The binder covers a mostly helical surface of a CdiI immunity protein domain-containing protein from the Rhizobium/Agrobacterium group. Nonpolar side chains lie among charged and polar ones here, beside a loop that carries a histidine and an asparagine.

The target sequence: MNQDFYFLGQMIGGYLHQDMDLEADSVPEAISIFAGKADAATLEGVQVDMKTFLERYHNQAEEEFAKRFGHDFVPGEIGQSVGQFFAMVTTILDNPASYSSYLDESNTV

The starting design, an 88-residue minibinder: MKFTVEDVKKILNEIIEAAKKDPEGFKKNASEKLLAYMPGLPNAAFLLQFDVLEAAKKAKSGEEFVKILEEKADEIIEKIKEKIEEEQ

Structure prediction before any mutation:
């Protein structure tokens, strides 16, 4: 159970948890940094984990995401659904420079 | 009047047409189409991107990518339709 979504959890816990000493000022920037440092197997693992998560929990995605990862991050913090967040992650992992197109969406209070 | 499976069909067809028009750029064009049209969709609709990415990984060319998506299109759309209806 706790090893389900291992790679997704590594990205979230390692890069979106603000206790980390990162250069990023936003969630999209943090994902871009992760994409530049992770190896191909880890990036693939994140993609597979996101797909499996939505296939399994699309109907309760917000609750299940918060249960598993909410101590670090939830997509609602940046005004996104889980699906929107996964689409953003997919785009940035494919092209890390694309993170800048999400900066207006990542404005936090 | 809200989001429907017809919107997902439109996106998939546009990805296929872009790959026909520019077979060498099929991976990038598919990602850009998904980004441009996906905001505001139900969570289940984002499963489309994973089926597209899986096809992109299997395909050795844009022509093969188109063949894979066209062969799977009805299956992909029906799966997503069922899940969207469960969310709405």
């Amino acid at each position: 159970m706790n090893q389900d979504f291992y790679f997704l959890g590594q990205m979230i816990g390692g890069y979106l948890h603000q206790d980390m000493d990162l250069e990023a000022d936003s969630v999209p920037e943090a994902i871009s940094i992760f994409a530049g440092k992770a190896d191909a197997a880890t990036l693939e693992g994140v993609q597979v984990d996101m797909k499996t998560f939505l296939e399994r929990y699309h109907n309760q995605a917000e609750e299940e995401f918060a249960k598993r990862f909410g101590h670090d991050f939830v997509p609602g913090e940046i005004g996104q659904s889980v699906g929107q967040f996964f689409a953003m992650v997919t785009t940035i992992l494919d092209n890390p420079a694309s993170y800048s197109s999400y900066l207006d969406e990542s404005n936090t209070v | 009047m809200k989001f429907t499976v017809e919107d997902v069909k439109k996106i998939l067809n546009e990805i296929i047409e872009a790959a026909k028009k520019d077979p060498e750029g099929f991976k990038k064009n598919a990602s850009e189409k998904l980004l441009a049209y996906m905001p505001g969709l139900p969570n289940a609709a984002f499963l489309l991107q994973f089926d597209v990415l899986e096809a992109a990984k299997k395909a050795k060319s844009g022509e093969e990518f188109v063949k894979i998506l066209e062969e799977k299109a009805d299956e992909i759309i029906e799966k997503i339709k069922e899940k969207i209806e469960e969310e709405q």

At the start, the binder's fourth helix lies against target residues M50 to E55 and G83 to T90, while its fifth helix reaches the target loop at H58. Each trial makes substitutions in the parent, the best design so far. All structures, and all verdicts on whether binding rises, falls or holds, are computed rather than measured.

Trial 1 makes L34->A in helix 3 and F46->Y in helix 4, and predicted binding is far stronger. Position 34 has no lasting target contact either way. The tyrosine rests against target G83, Q84 and A87 just as phenylalanine does, and its hydroxyl may suit that partly polar patch. Binder E87 also gains contact with target N59, while binder L35 leaves target Y102. Neither substitution can take sole credit, and both enter the parent.

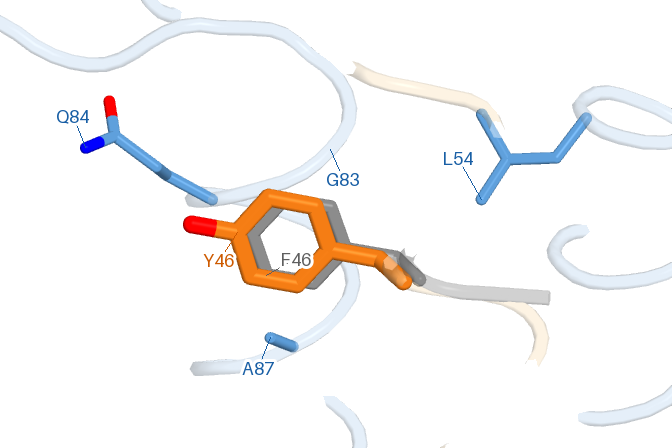
F46->Y beside target L54, G83, Q84 and A87, with the old side chain gray, the new one orange and target residues blue. The close-ups each come from a single predicted structure, whose polar contacts are dashed; the description keeps to bonds found in a majority of the models.

Trial 2 puts K83->H and E87->H into helix 5, giving a much poorer predicted binder. The long lysine reaches target H58 and hydrogen-bonds to the backbone of target E55, while the glutamate engages both H58 and N59. The histidines hold only one target residue each, H58 and N59 respectively, suggesting that reach or charge matters along this loop.

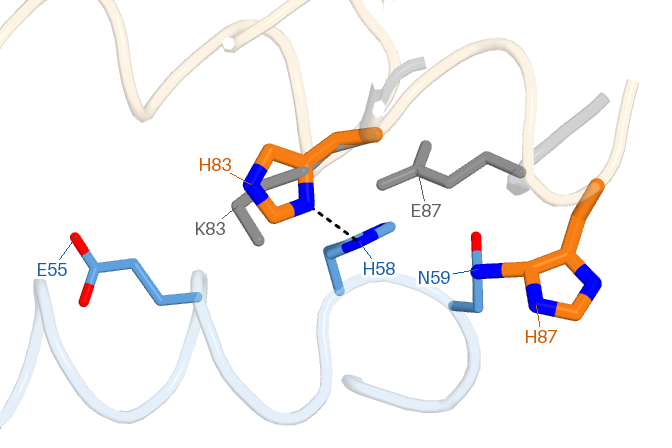
K83->H and E87->H with target E55, H58 and N59.

In trial 3, N29->Q and F50->L are predicted to weaken binding greatly. Loop position 29 gives up only a faint contact with target N95. In helix 4, however, F50 lies against target M50 and K51, whereas leucine merely grazes target T90. The smaller side chain probably cannot fill the ring's space.

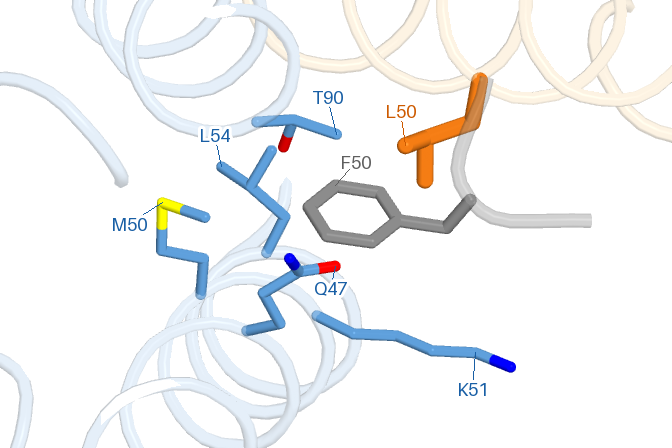
F50->L among target Q47, M50, K51, L54 and T90.

Trial 4 alters a loop with P39->E and G40->A, leaving predicted binding about the same. Position 39 loses glancing contacts with target T108 and V109, and position 40 still skims target Q84. Such marginal involvement may explain the tolerance. The parent stays as it is.

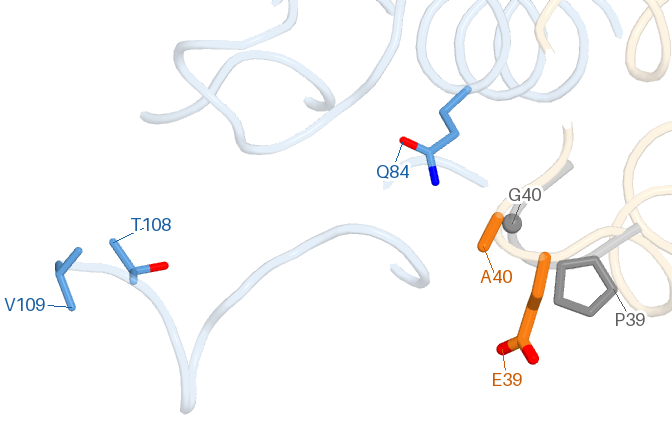
P39->E and G40->A near target Q84, T108 and V109.

With L47->E and F50->Y in helix 4, trial 5 has far weaker predicted binding. L47 sits against target L54 and E55, and glutamate replaces that packing with a negative charge near E55, a likely repulsion. The tyrosine keeps target K51 but trades nonpolar M50 for Q47, which may add to the cost.

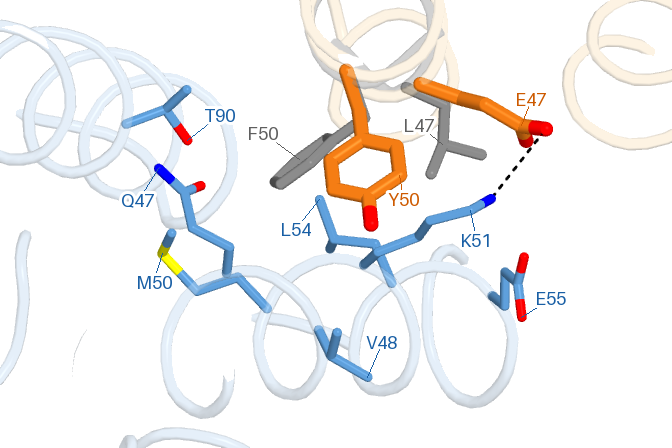
L47->E and F50->Y facing target Q47, M50, K51, L54 and E55.

Trial 6 combines Y46->H, E54->D and E86->G, and is a far poorer predicted binder. Histidine gains a hydrogen bond to the backbone of target G83 but loses target A87. The shorter aspartate drops a salt bridge to target K51, and glycine has no side chain to hold target H58. Any of these losses could contribute.

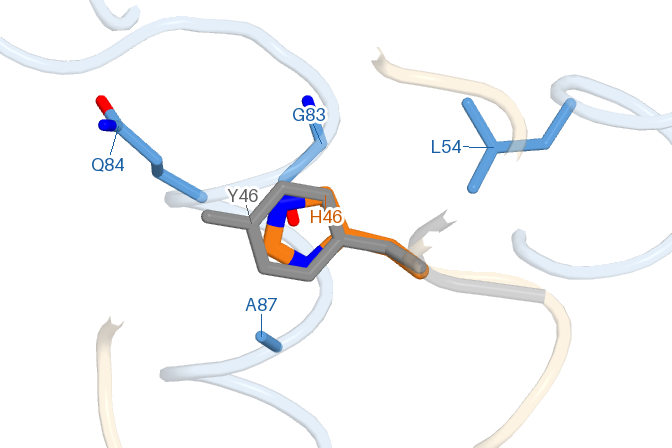
Y46->H next to target L54, G83, Q84 and A87.

Trial 7 pairs L47->V with E87->R, and predicted binding weakens sharply. Valine, a carbon smaller than leucine, keeps target E55 but loses target L54. Arginine reverses the charge at 87 and retains none of the glutamate's hydrogen bonds to target H58 and N59.

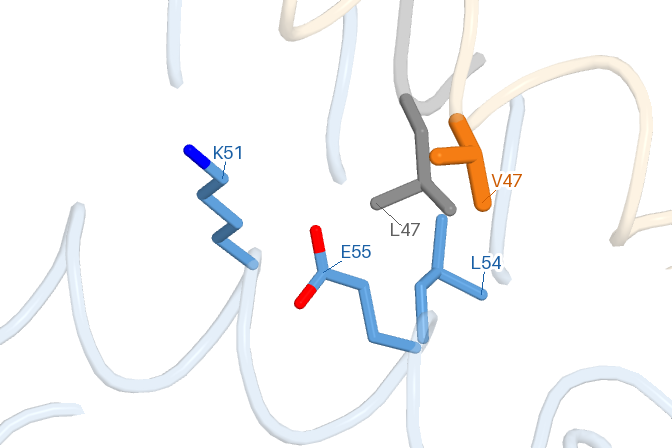
L47->V with target K51, L54 and E55.

Trial 8 tries L47->V with E87->L, which is predicted to weaken binding greatly. Here valine touches both target L54 and E55. Leucine at 87 meets target N59, but its side chain cannot hydrogen-bond, and both it and binder E86 lose hold of target H58.

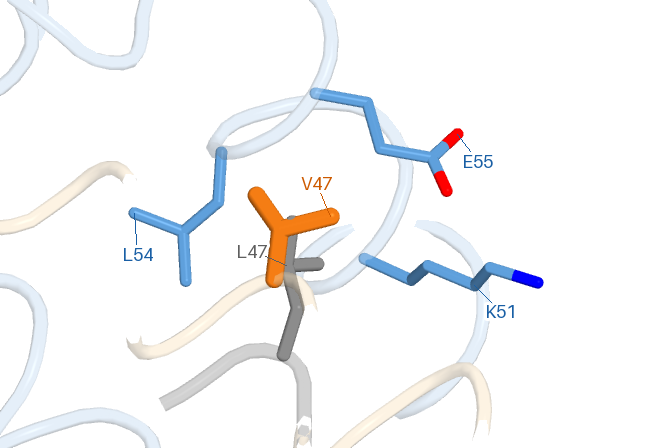
L47->V opposite target K51, L54 and E55.

Trial 9, with S31->L in helix 3 and E86->Y in helix 5, is a poorer predicted binder. S31 hydrogen-bonds to target D94, and E86 to target H58. Both bulkier replacements only brush the target, so extra size brings no extra contact.

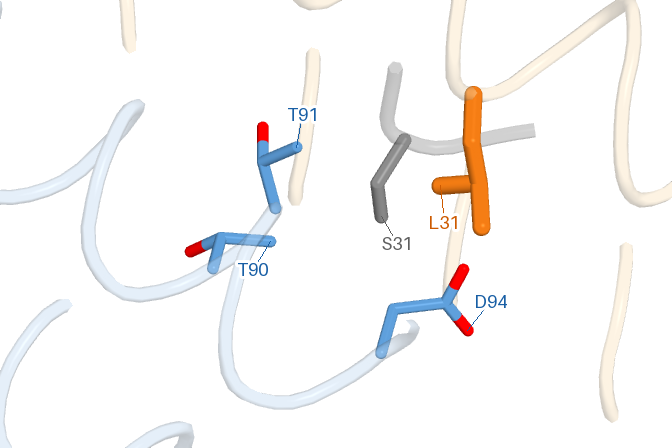
S31->L near target T90, T91 and D94.

In trial 10, A30->N and N43->T make predicted binding much weaker. Position 30 gains just a light touch on target D94. N43, early in helix 4, hydrogen-bonds to target E62 and the backbone of target G83, while threonine instead leans on target L54. Losing the amide's bonds is the likelier cause.

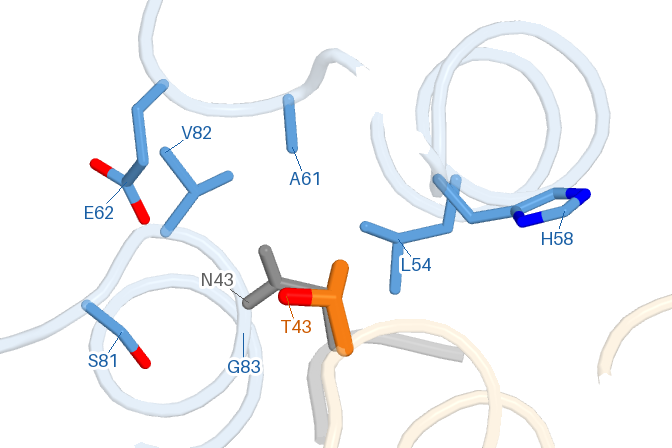
N43->T among target L54, H58, E62, S81 and G83.

Trial 11 joins L47->V to E87->D and gives a far poorer predicted binder. The contacts explain little: valine still meets target L54 and E55, and aspartate keeps a hydrogen bond to target H58, though the backbone bond to target N59 goes. Every valine variant so far also changes E87, so the two effects cannot be separated.

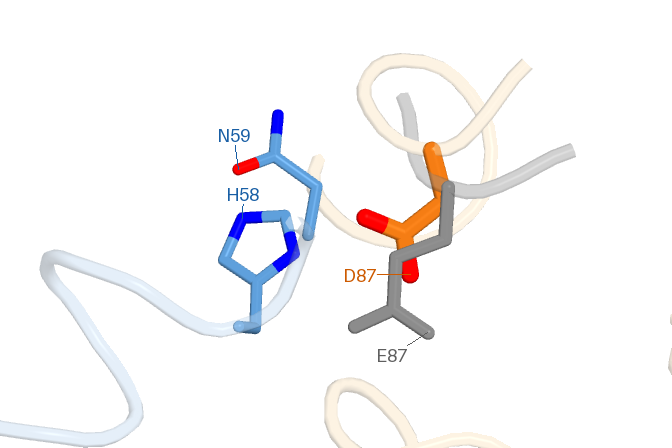
E87->D beside target H58 and N59.

Trial 12 introduces V8->L and L47->I, which are predicted to strengthen binding. Position 8, in helix 1, makes no stable target contact. Isoleucine meets target L54 and E55 as leucine does, perhaps fitting better through its different branching. Binder S31 also gains contact with target T90, and the backbone of binder K83 bonds to target H58. Both substitutions are carried forward.

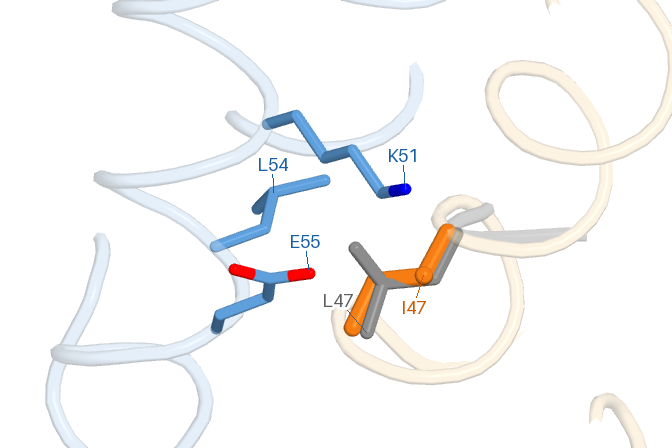
L47->I with target K51, L54 and E55.

Trial 13 makes G40->N and I47->L, and predicted binding is weaker. Both positions keep their target partners, but binder S31, L35 and Q49 lose contacts with target T90, A87 and T91 respectively. This fits a preference for isoleucine at 47, although the loop substitution could also be responsible.

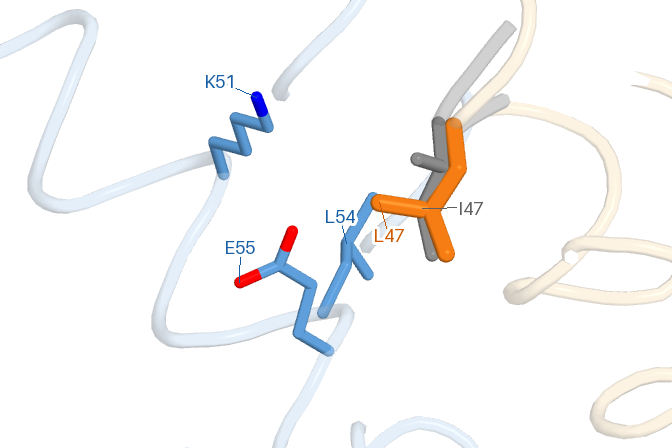
I47->L facing target K51, L54 and E55.

With A44->S and D51->Y in helix 4, trial 14 is a poorer predicted binder. Serine lies against target H58 as alanine does. Tyrosine touches target K51 but cannot supply the aspartate's salt bridge, a plausible reason for the decline. Binder K83 also loses its bond to the backbone of target E55.

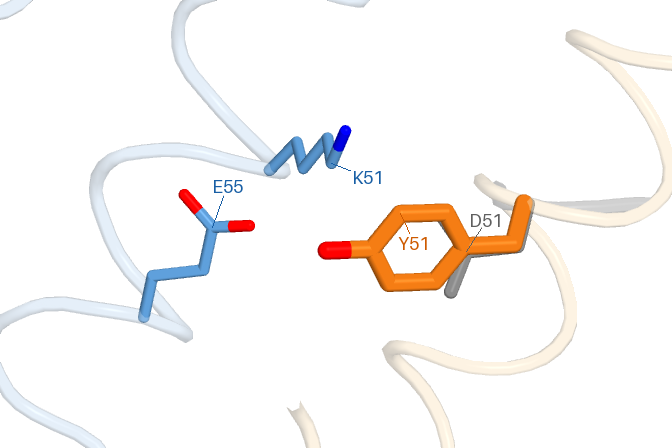
D51->Y next to target K51 and E55.

In trial 15, S31->T and F50->N are predicted to weaken binding severely. The variant cannot be placed reliably on the target, so its contacts are unknown. A small polar amide is probably a poor stand-in for the ring that covers target M50 and K51.

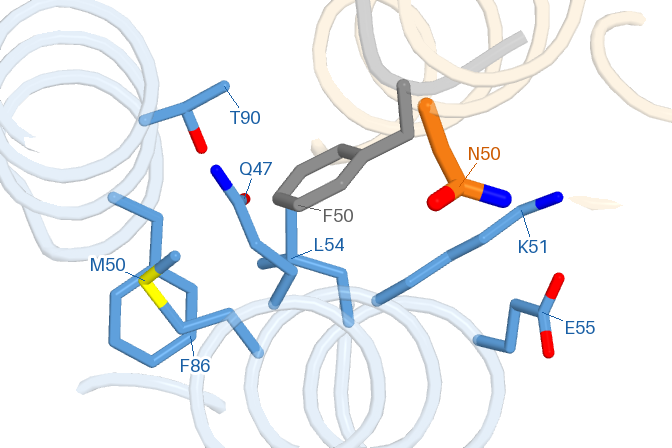
F50->N, overlaid on the parent's pose, with target M50, K51, L54 and F86.

Trial 16 makes N43->V and L53->Q in helix 4, and predicted binding is far weaker. No dependable binding arrangement emerges. In the parent, L53 only skirts the target, while N43 bonds to the backbone of target G83, something a valine side chain cannot do.

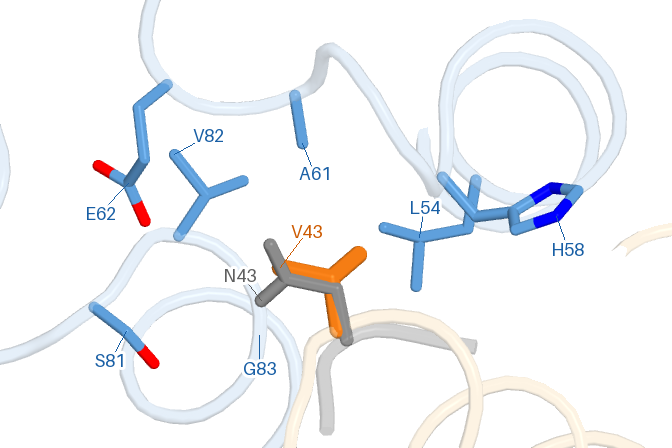
N43->V near target L54, H58, E62, S81 and G83.

Trial 17 brings together E32->V, N43->R and F50->L, producing a much poorer predicted binder. Its position on the target is uncertain. The replaced residues contact target T91, G83, and M50 with K51 respectively, so several parts of the interface may be disturbed at once.

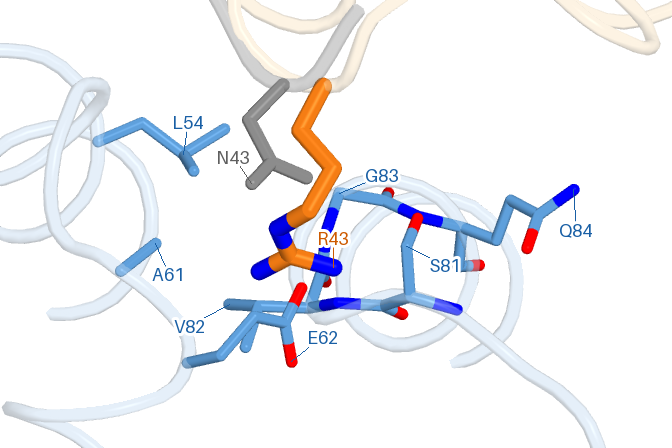
N43->R, overlaid on the parent's pose, with target L54, E62, S81 and G83.

Trial 18 tests S31->V with E87->N, and predicted binding is much weaker. Valine keeps target T90 but loses target D94, and binder Q49 loses target T90 and T91. E87 only brushes the target loop in this parent, and asparagine still meets target N59, so the visible losses lie mostly around target T90 to D94.

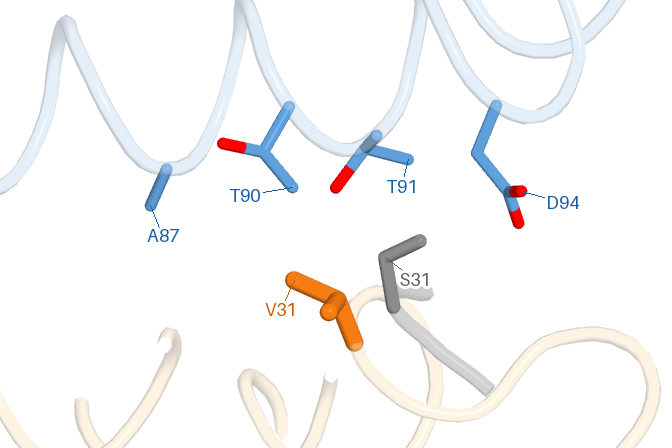
S31->V beside target A87, T90, T91 and D94.

In trial 19, S31->A, K33->R and A44->S are predicted to strengthen binding. Alanine stays against target T90 and D94 without serine's hydrogen bond, suggesting that smallness matters more there than the hydroxyl. Position 33 has no persistent target contact, position 44 keeps target H58, and binder K83 loses hydrogen bonds to target E55 and H58. These contacts do not explain the gain. All three substitutions are kept.

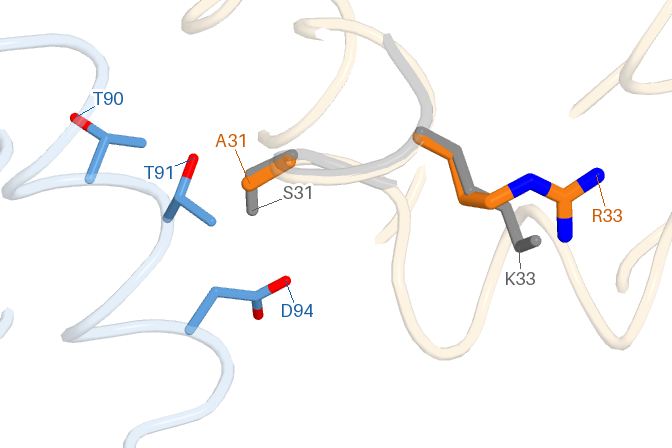
S31->A and K33->R with target T90, T91 and D94.

This design is the best overall and a far better predicted binder than the start. It carries V8->L, S31->A, K33->R, L34->A, A44->S, F46->Y and L47->I.

Its sequence: MKFTVEDLKKILNEIIEAAKKDPEGFKKNAAERALAYMPGLPNSAYILQFDVLEAAKKAKSGEEFVKILEEKADEIIEKIKEKIEEEQ

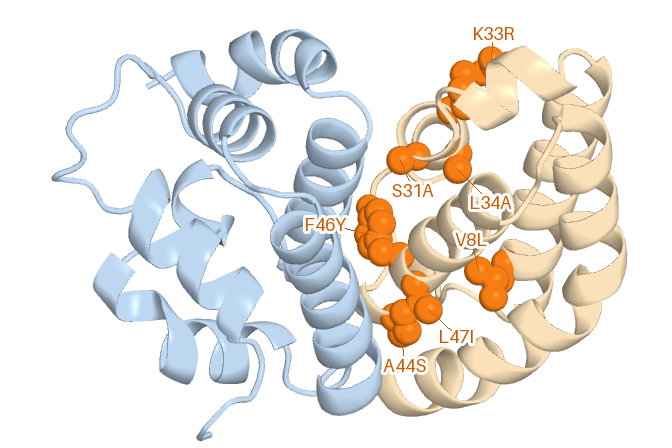
The whole final complex, with the target pale blue, the binder pale orange and side chains that differ from the start as orange spheres.

The predictions favor a binder whose fourth helix carries the interface: asparagine at 43 bonding to target E62, S81 and G83, tyrosine at 46 over target G83, Q84 and A87, isoleucine at 47 against target L54 and E55, and phenylalanine at 50 on target M50 and K51. Binder Q49 adds polar contacts around target T91, and acidic residues at 51 and 54 pair with target K51. On the flanks, the predictions favor a small residue at 31, and K83, E86 and E87 along the target's H58 and N59 loop.

Because the substitutions come in groups, each preference is an inference. On that evidence, the things to avoid are replacing N43 or F50, putting valine or a negative charge at 47, adding bulk at 31, and stripping away the binder's acidic partners for target K51 and H58.